The target is the chaperonin Cpn10 from Callevirus.

Target sequence: MKILGDRIMIKPYKENTVDEGSGMTFRPDDDNIPSAVVVMVSEELKSKGEFVNIPEVGDKVFYVRPREKGKCQYEDKDHYIIPIANIVAIL

Starting binder sequence: QSPEDFAKKGGIAPVIAKGFGEEVRKYEAAKGNPEEARRLRRELREDIRENVRELRRMLRSAKSPSVRAAITMKLYYIISQNPEFLQ

Here is the predicted structure of the unmutated complex.
């Protein structure tokens, strides 16, 4: 499966106060900020050279929920395909 | 210290993108079709405005200084790159 355009696929998650897989610590009072793991990145993002700090597969990110749900099924689990413009930061 | 530097010190790396480049390119490619161009411009405006509203909502609930800095920087880039859509 390939992602097209200026998009990435993410899997939202609910964190504890410590993410053992990444070593990052989320503060409890920021648990309302949408966060996800990057599952797939469009190859078109790298070829355009227009972006700084493109997330990689496995990165934890904060994101802006899209105006319309980009909800999809991937490997029988809910995922989102969203524009990279919706990504705020890599954790 | 800039918000970008502060966010990096908190273990958070901002993602910098040219806002809504794909949607802008679609709109520009449609200029030979006035009805489609008007539709795409309206959709682009709605997407930009919704992003700003959601980022402001997220900023109101964020407590960590580094998280707040990352959100603020994203708002700055969107607003500075798209002033015509945010009236």
């Amino acid at each position: 499966m390939k992602i097209l355009g200026d998009r990435i696929m993410i899997k939202p998650y609910k964190e504890n106060t410590v993410d053992e897989g990444s070593g990052m610590t989320f503060r409890p009072d920021d648990d309302n900020i949408p966060s996800a793991v990057v599952v797939m990145v469009s190859e078109e993002l790298k070829s355009k050279g227009e972006f700084v700090n493109i997330p990689e597969v496995g990165d934890k990110v904060f994101y802006v929920r899209p105006r319309e749900k980009g909800k999809c099924q991937y490997e029988d689990k809910d995922h989102y395909i969203i524009p990279i413009a919706n990504i705020v930061a890599i954790l | 210290q800039s918000p970008e530097d502060f966010a990096k010190k908190g273990g958070i790396a901002p993602v910098i993108a040219k806002g809504f480049g794909e949607e802008v390119r679609k709109y520009e490619a449609a200029k030979g079709n006035p009805e489609e161009a008007r539709r795409l411009r309206r959709e682009l405006r709605e997407d930009i405005r919704e992003n700003v509203r959601e980022l402001r909502r997220m900023l109101r609930s964020a407590k960590s200084p580094s998280v707040r800095a990352a959100i603020t920087m994203k708002l700055y880039y969107i607003i500075s790159q798209n002033p015509e859509f945010l009236q």

Every structure and every effect on binding described here comes from computation, not from experiment.

## Variant 1: A70Y

Q: Binder Ala70, in helix 4, grazes target Val88 and Ala89. What is the predicted verdict on A70Y?

A: Unfavorable: weaker binding than the starting design, which remains the incumbent. Tyrosine packs against target Ala89, but binder Phe20 loses target Ala85. The bulky ring may disturb how the binder sits.

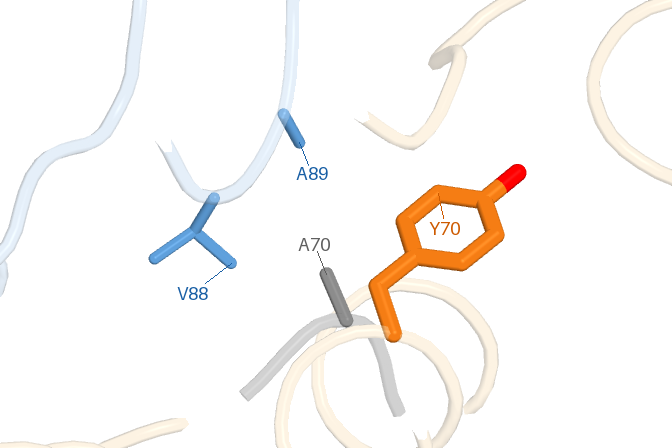
A70Y beside target Val88 and Ala89, with the old side chain gray, the new one orange and target residues blue. These views use one predicted model apiece and draw its polar contacts as dashes; the discussion ignores those that don't recur across predictions.

## Variant 2: E54A

Q: Binder Glu54, in helix 3, rests against target Val64. Does E54A compromise predicted binding?

A: No, it roughly matches the incumbent, which stays. Alanine still reaches Val64, and binder Leu55 picks up target Val88. The glutamate's charge seems unnecessary for this nonpolar contact.

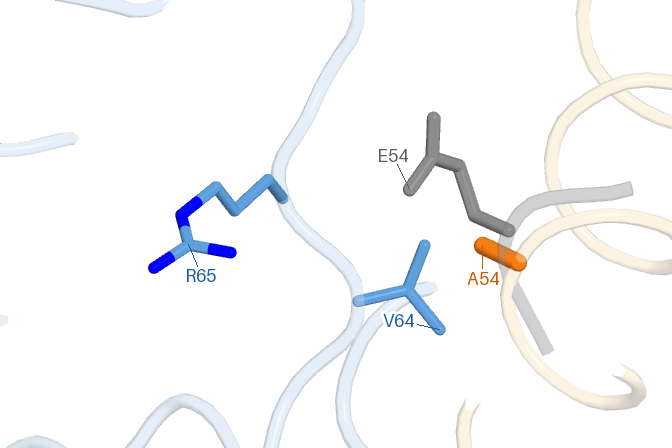
E54A with target Val64 and Arg65.

## Variant 3: D47T

Q: Binder Asp47, in helix 3, forms a salt bridge with target Arg67. Is D47T predicted to bind more strongly or more weakly?

A: Neither, so the incumbent stands. Threonine makes no lasting contact with the target. The bridge appears dispensable, perhaps because binder Glu46 also pairs with Arg67.

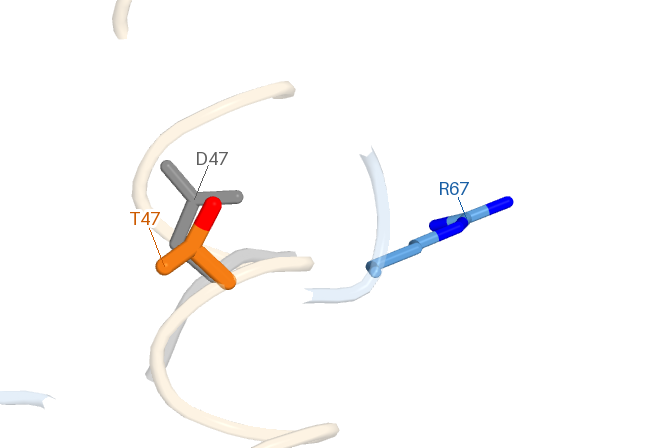
D47T with target Arg67.

## Variant 4: A70D

Q: Return to binder Ala70 and its light contact with target Val88 and Ala89. What is the computed verdict on A70D?

A: Unfavorable: weaker binding, and the substitution is dropped. The model cannot place this variant reliably. A carboxylate probably suits these nonpolar neighbors poorly; together with the tyrosine result, this suggests a site for something small and uncharged.

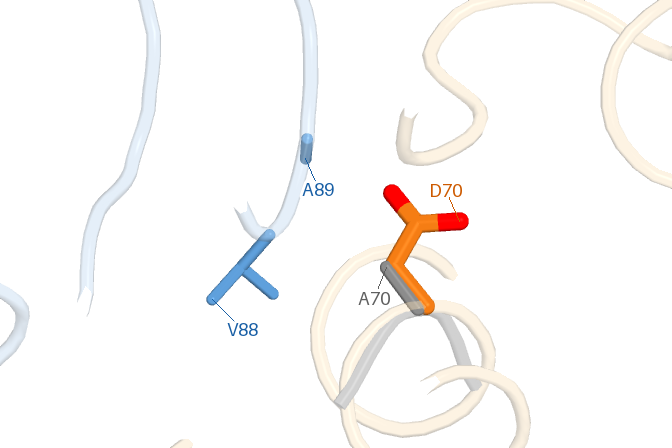
A70D with target Val88 and Ala89.

## Variant 5: D47R

Q: D47R reverses the charge of the binder aspartate that pairs with target Arg67. Does it compromise predicted binding?

A: No, it is about level, and the incumbent stays. The new arginine brushes target Pro83, and binder Glu46 also loses its bridge to Arg67. Apparently neither bridge contributes much, as is common for ion pairs exposed to water.

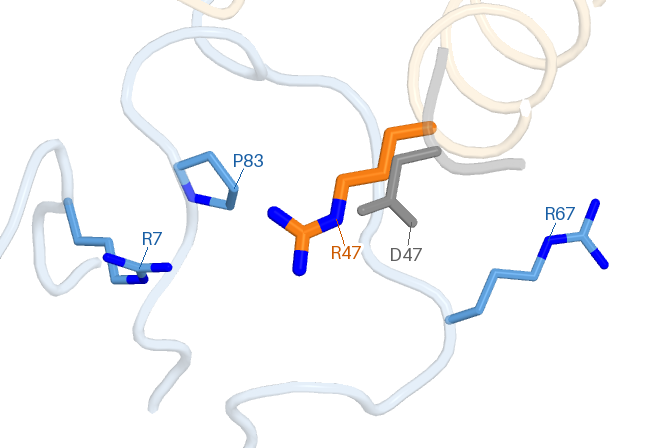
D47R with target Arg7, Arg67 and Pro83.

## Variant 6: K63Y

Q: Binder Lys63, in a loop, hydrogen-bonds through its backbone to target Asp30. Is K63Y a stronger or weaker binder in the model?

A: Neither, and it is not kept. Tyrosine preserves the bond, which needs no particular side chain. Elsewhere, binder Leu55 gains target Val88, while binder Glu46 loses its bridge to target Arg67.

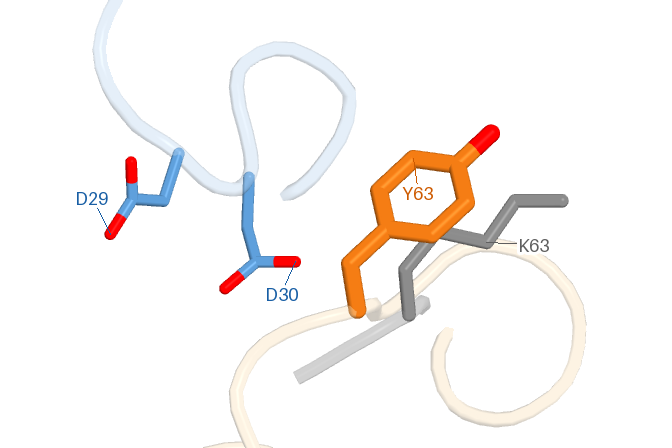
K63Y with target Asp29 and Asp30.

## Variant 7: V15H, K26D, V67F

Q: Binder loop residue Val15 nestles among target Pro55, Ile84, Ile87, Ala89 and Ile90, with a backbone hydrogen bond to Val88. Binder Lys26, in helix 2, lies near the like-charged target Arg7, and binder Val67, in helix 4, contacts target Phe62. What is the predicted verdict on V15H, K26D and V67F together?

A: Strongly unfavorable: much weaker binding, so all are discarded. No trustworthy pose emerges. A polar histidine in Val15's hydrophobic pocket is a plausible cause, but the three effects cannot be separated.

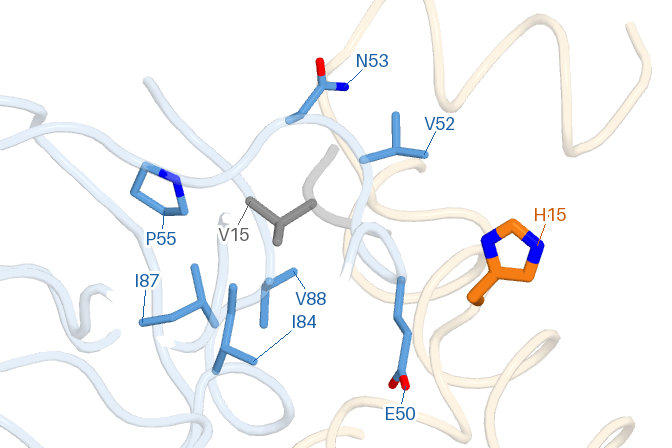
V15H, laid onto the earlier design's pose, with nearby target residues including Pro55, Ile84, Ile87 and Val88.

## Variant 8: V15M, S64N, A70Y

Q: Binder Val15 fills that pocket, the backbone of binder loop residue Ser64 bonds to target Asp30, and binder Ala70 skims target Val88 and Ala89. Does combining V15M, S64N and A70Y compromise predicted binding?

A: Yes, and the incumbent stays. Met15 only grazes target Val52 and Asn53, Asn64 has no stable contact, and Tyr70 lies against target Phe62 and Ala89. Losing the pocket looks costly, but A70Y is unfavorable alone, so the blame cannot be pinned on methionine.

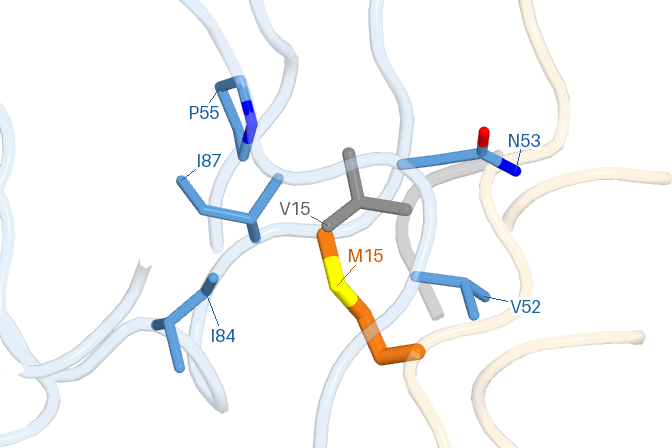
V15M, with the old binder laid onto the new pose, near target Val52, Asn53, Pro55, Ile84 and Ile87.

## Variant 9: K18V

Q: Binder Lys18, in a loop, leans on target Glu50. Is K18V predicted to bind more strongly or more weakly?

A: More strongly, and it becomes the incumbent. Valine has no steady partner in this model. Binder Lys74 gains packing against target Ala85, while binder Arg25 loses its salt bridge to target Glu50. These contacts do not readily explain the gain.

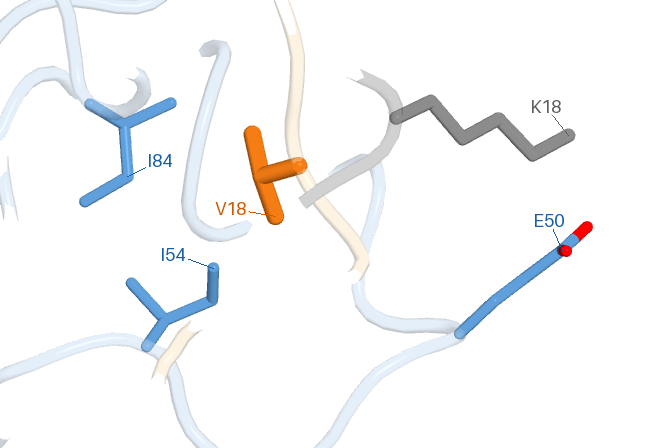
K18V with target Glu50, Ile54 and Ile84.

## Variant 10: S64K

Q: Binder Ser64 offers a backbone hydrogen bond to target Asp30. What is the modelled verdict on S64K?

A: Indifferent: no real change, so serine stays. Lysine keeps the bond and lies against target Asp29 and Asp30 without forming a salt bridge. The extra contact with this acidic loop seems to add little.

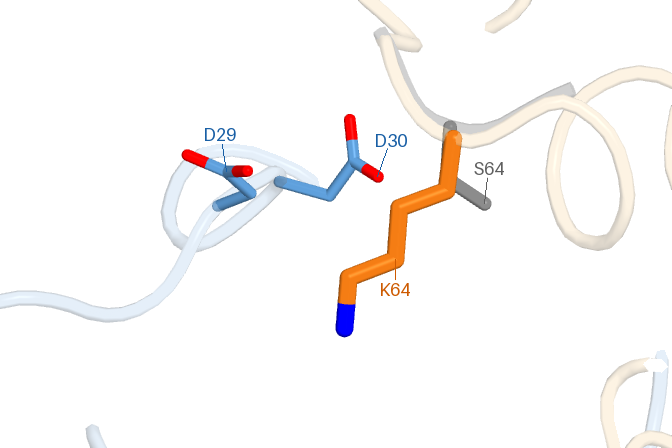
S64K with target Asp29 and Asp30.

## Variant 11: E54V

Q: Consider again binder Glu54, resting on target Val64. Does E54V compromise predicted binding?

A: Yes, and it is set aside. Valine still touches Val64, but binder Met58 no longer does. Since alanine is tolerated, the lost charge is an unlikely cause. More probably, valine's branching near the backbone suits the helix poorly and displaces Met58.

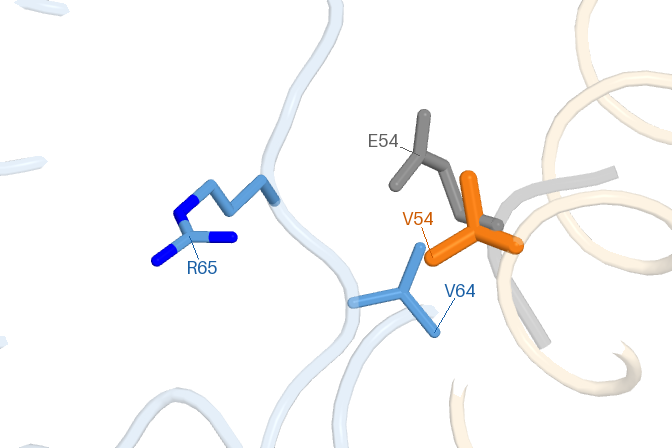
E54V with target Val64 and Arg65.

## Variant 12: A13R, A17G, E50D

Q: Binder loop residue Ala13 shares a backbone hydrogen bond with target Ile90. In the starting design, binder Ala17, in the same loop, touches target Phe51, and binder Glu50, in helix 3, contacts target Arg67. Do A13R, A17G and E50D make a stronger or weaker predicted binder?

A: Stronger, and all three enter the incumbent. Arg13 keeps the bond and adds packing against Ile90, Gly17 skims target Val52, and Asp50 forms a salt bridge with Arg67. Binder Asn51 gains a hydrogen bond to target Ala85's backbone, while binder Met58 leaves target Pro34. Any of the substitutions could be responsible.

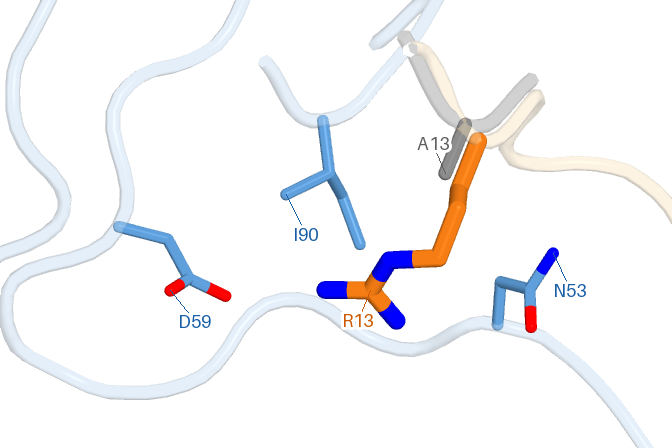
A13R with target Asn53, Asp59 and Ile90.

## Variant 13: F20Q

Q: Binder Phe20, in a loop, sits against target Ala85. What is the predicted verdict on F20Q?

A: Unfavorable: weaker binding, so phenylalanine stays. Glutamine merely brushes target Glu50. The loop gains backbone bonds to target Glu50 and Val52, but binder Val18 loses the contact it has by now made with target Ile84, and binder Asn51 loses its bond to Ala85. The nonpolar ring probably holds the loop in place.

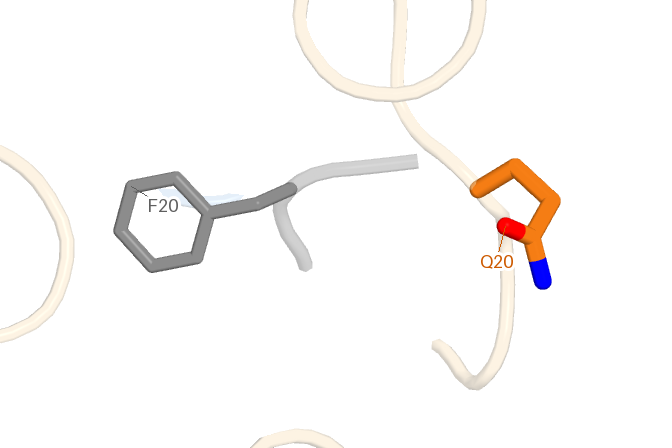
F20Q, with the old binder laid onto the new pose and no target residue close enough to draw.

## Variant 14: E22A, K63E, K74F

Q: Binder Glu22, in helix 2, contacts target Gly5 and hydrogen-bonds with Asp6. Binder Lys63 currently has no steady partner, while binder Lys74, in helix 4, bonds to the backbones of target Ala85 and Ile87. Do E22A, K63E and K74F compromise predicted binding?

A: Yes, severely, and none is kept. Ala22 hardly reaches Asp6, Glu63 brings negative charge near target Asp30, and Phe74 packs against target Ile87 and Val88 but cannot replace lysine's hydrogen bonds. Lost bonds and repulsion may both contribute; their shares are unknown.

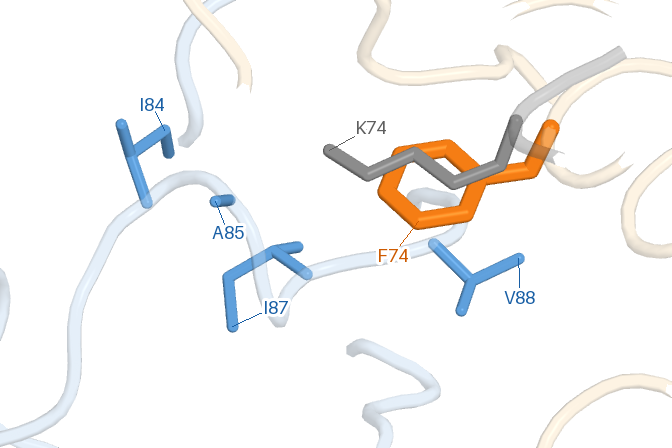
K74F with target Ile84, Ala85, Ile87 and Val88.

## Variant 15: V18H

Q: In the incumbent, binder Val18 contacts target Asp6, Val52 and Ile84. Is V18H a stronger or weaker binder by prediction?

A: Neither, so valine remains. Histidine only grazes target Phe51, while binder Ile16 gains packing and a backbone bond with Val52, possibly compensating. The earlier gain at position 18 may owe more to removing lysine than to adding valine.

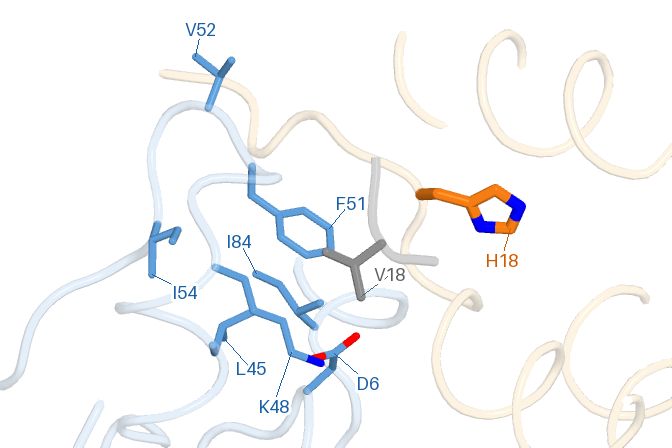
V18H with nearby target residues including Asp6, Phe51, Val52 and Ile84.

## Variant 16: I16L

Q: Binder loop residue Ile16 makes only glancing contact with target Val52. What is the computed verdict on I16L?

A: Indifferent: no real change, and the incumbent holds. Leucine touches Val52 just as lightly, so the difference in branching probably matters little.

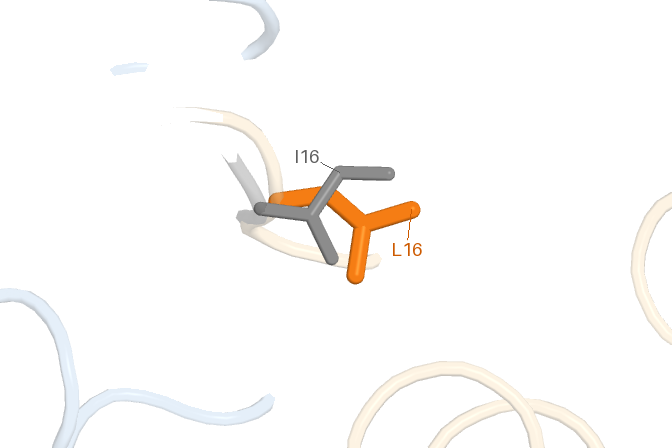
I16L, with no target residue close enough to draw.

## Variant 17: V67T

Q: Binder Val67, in helix 4, packs against target Phe62. Does V67T compromise predicted binding?

A: No, it is an improvement and becomes the incumbent. Threonine keeps the Phe62 contact and adds a hydrogen bond to target Asp30, although binder Asp50 loses its bridge to target Arg67. Valine's shape with a hydroxyl likely suits this boundary between aromatic and acidic residues.

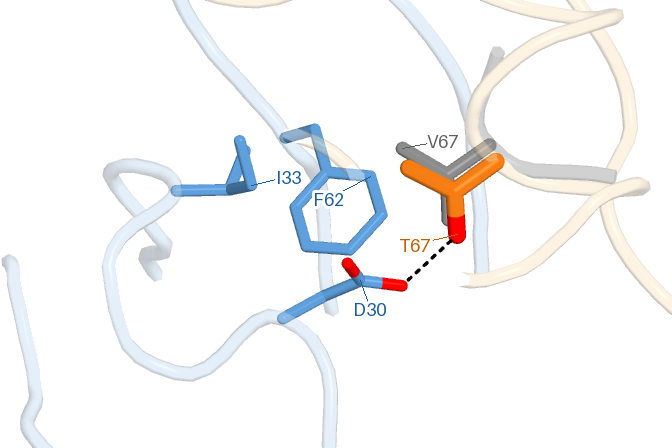
V67T with target Asp30, Ile33 and Phe62.

## What the target wants

The best design carries A13R, A17G, K18V, E50D and V67T, and is predicted to bind far better than the start, with a confidently modelled interface.

Final binder sequence: QSPEDFAKKGGIRPVIGVGFGEEVRKYEAAKGNPEEARRLRRELREDIRDNVRELRRMLRSAKSPSTRAAITMKLYYIISQNPEFLQ

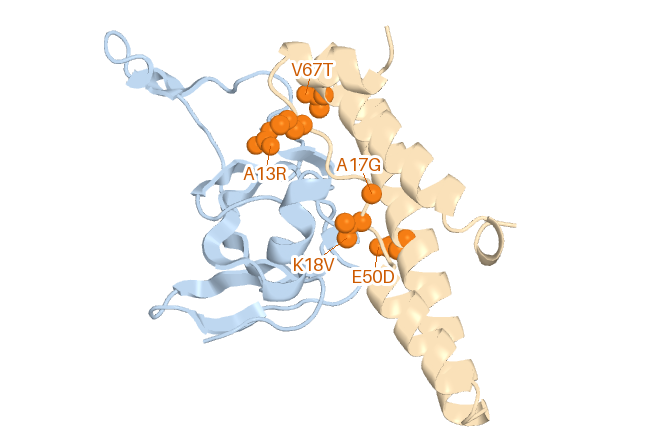
The final complex, with the target pale blue, the binder pale orange and side chains that differ from the start as orange spheres.

The predictions favor a binder loop that pairs its backbone with the target's last strand, through binder positions 13 and 15 to target Ile90 and Val88. They favor keeping compact, hydrophobic Val15 in its pocket and Lys74 bonded to the backbones of target Ala85 and Ile87, though both are tested only in combinations. Single substitutions support a nonpolar ring at binder position 20, valine or histidine over lysine at 18, and a small hydroxyl-bearing residue at 67, between target Phe62 and Asp30.

Binder positions 16, 47, 63 and 64 tolerate the single substitutions tried, and salt bridges to target Arg67 appear optional. The predictions disfavor bulk or negative charge at binder position 70, valine at 54 in the helix facing target Val64, and polar glutamine in place of binder Phe20.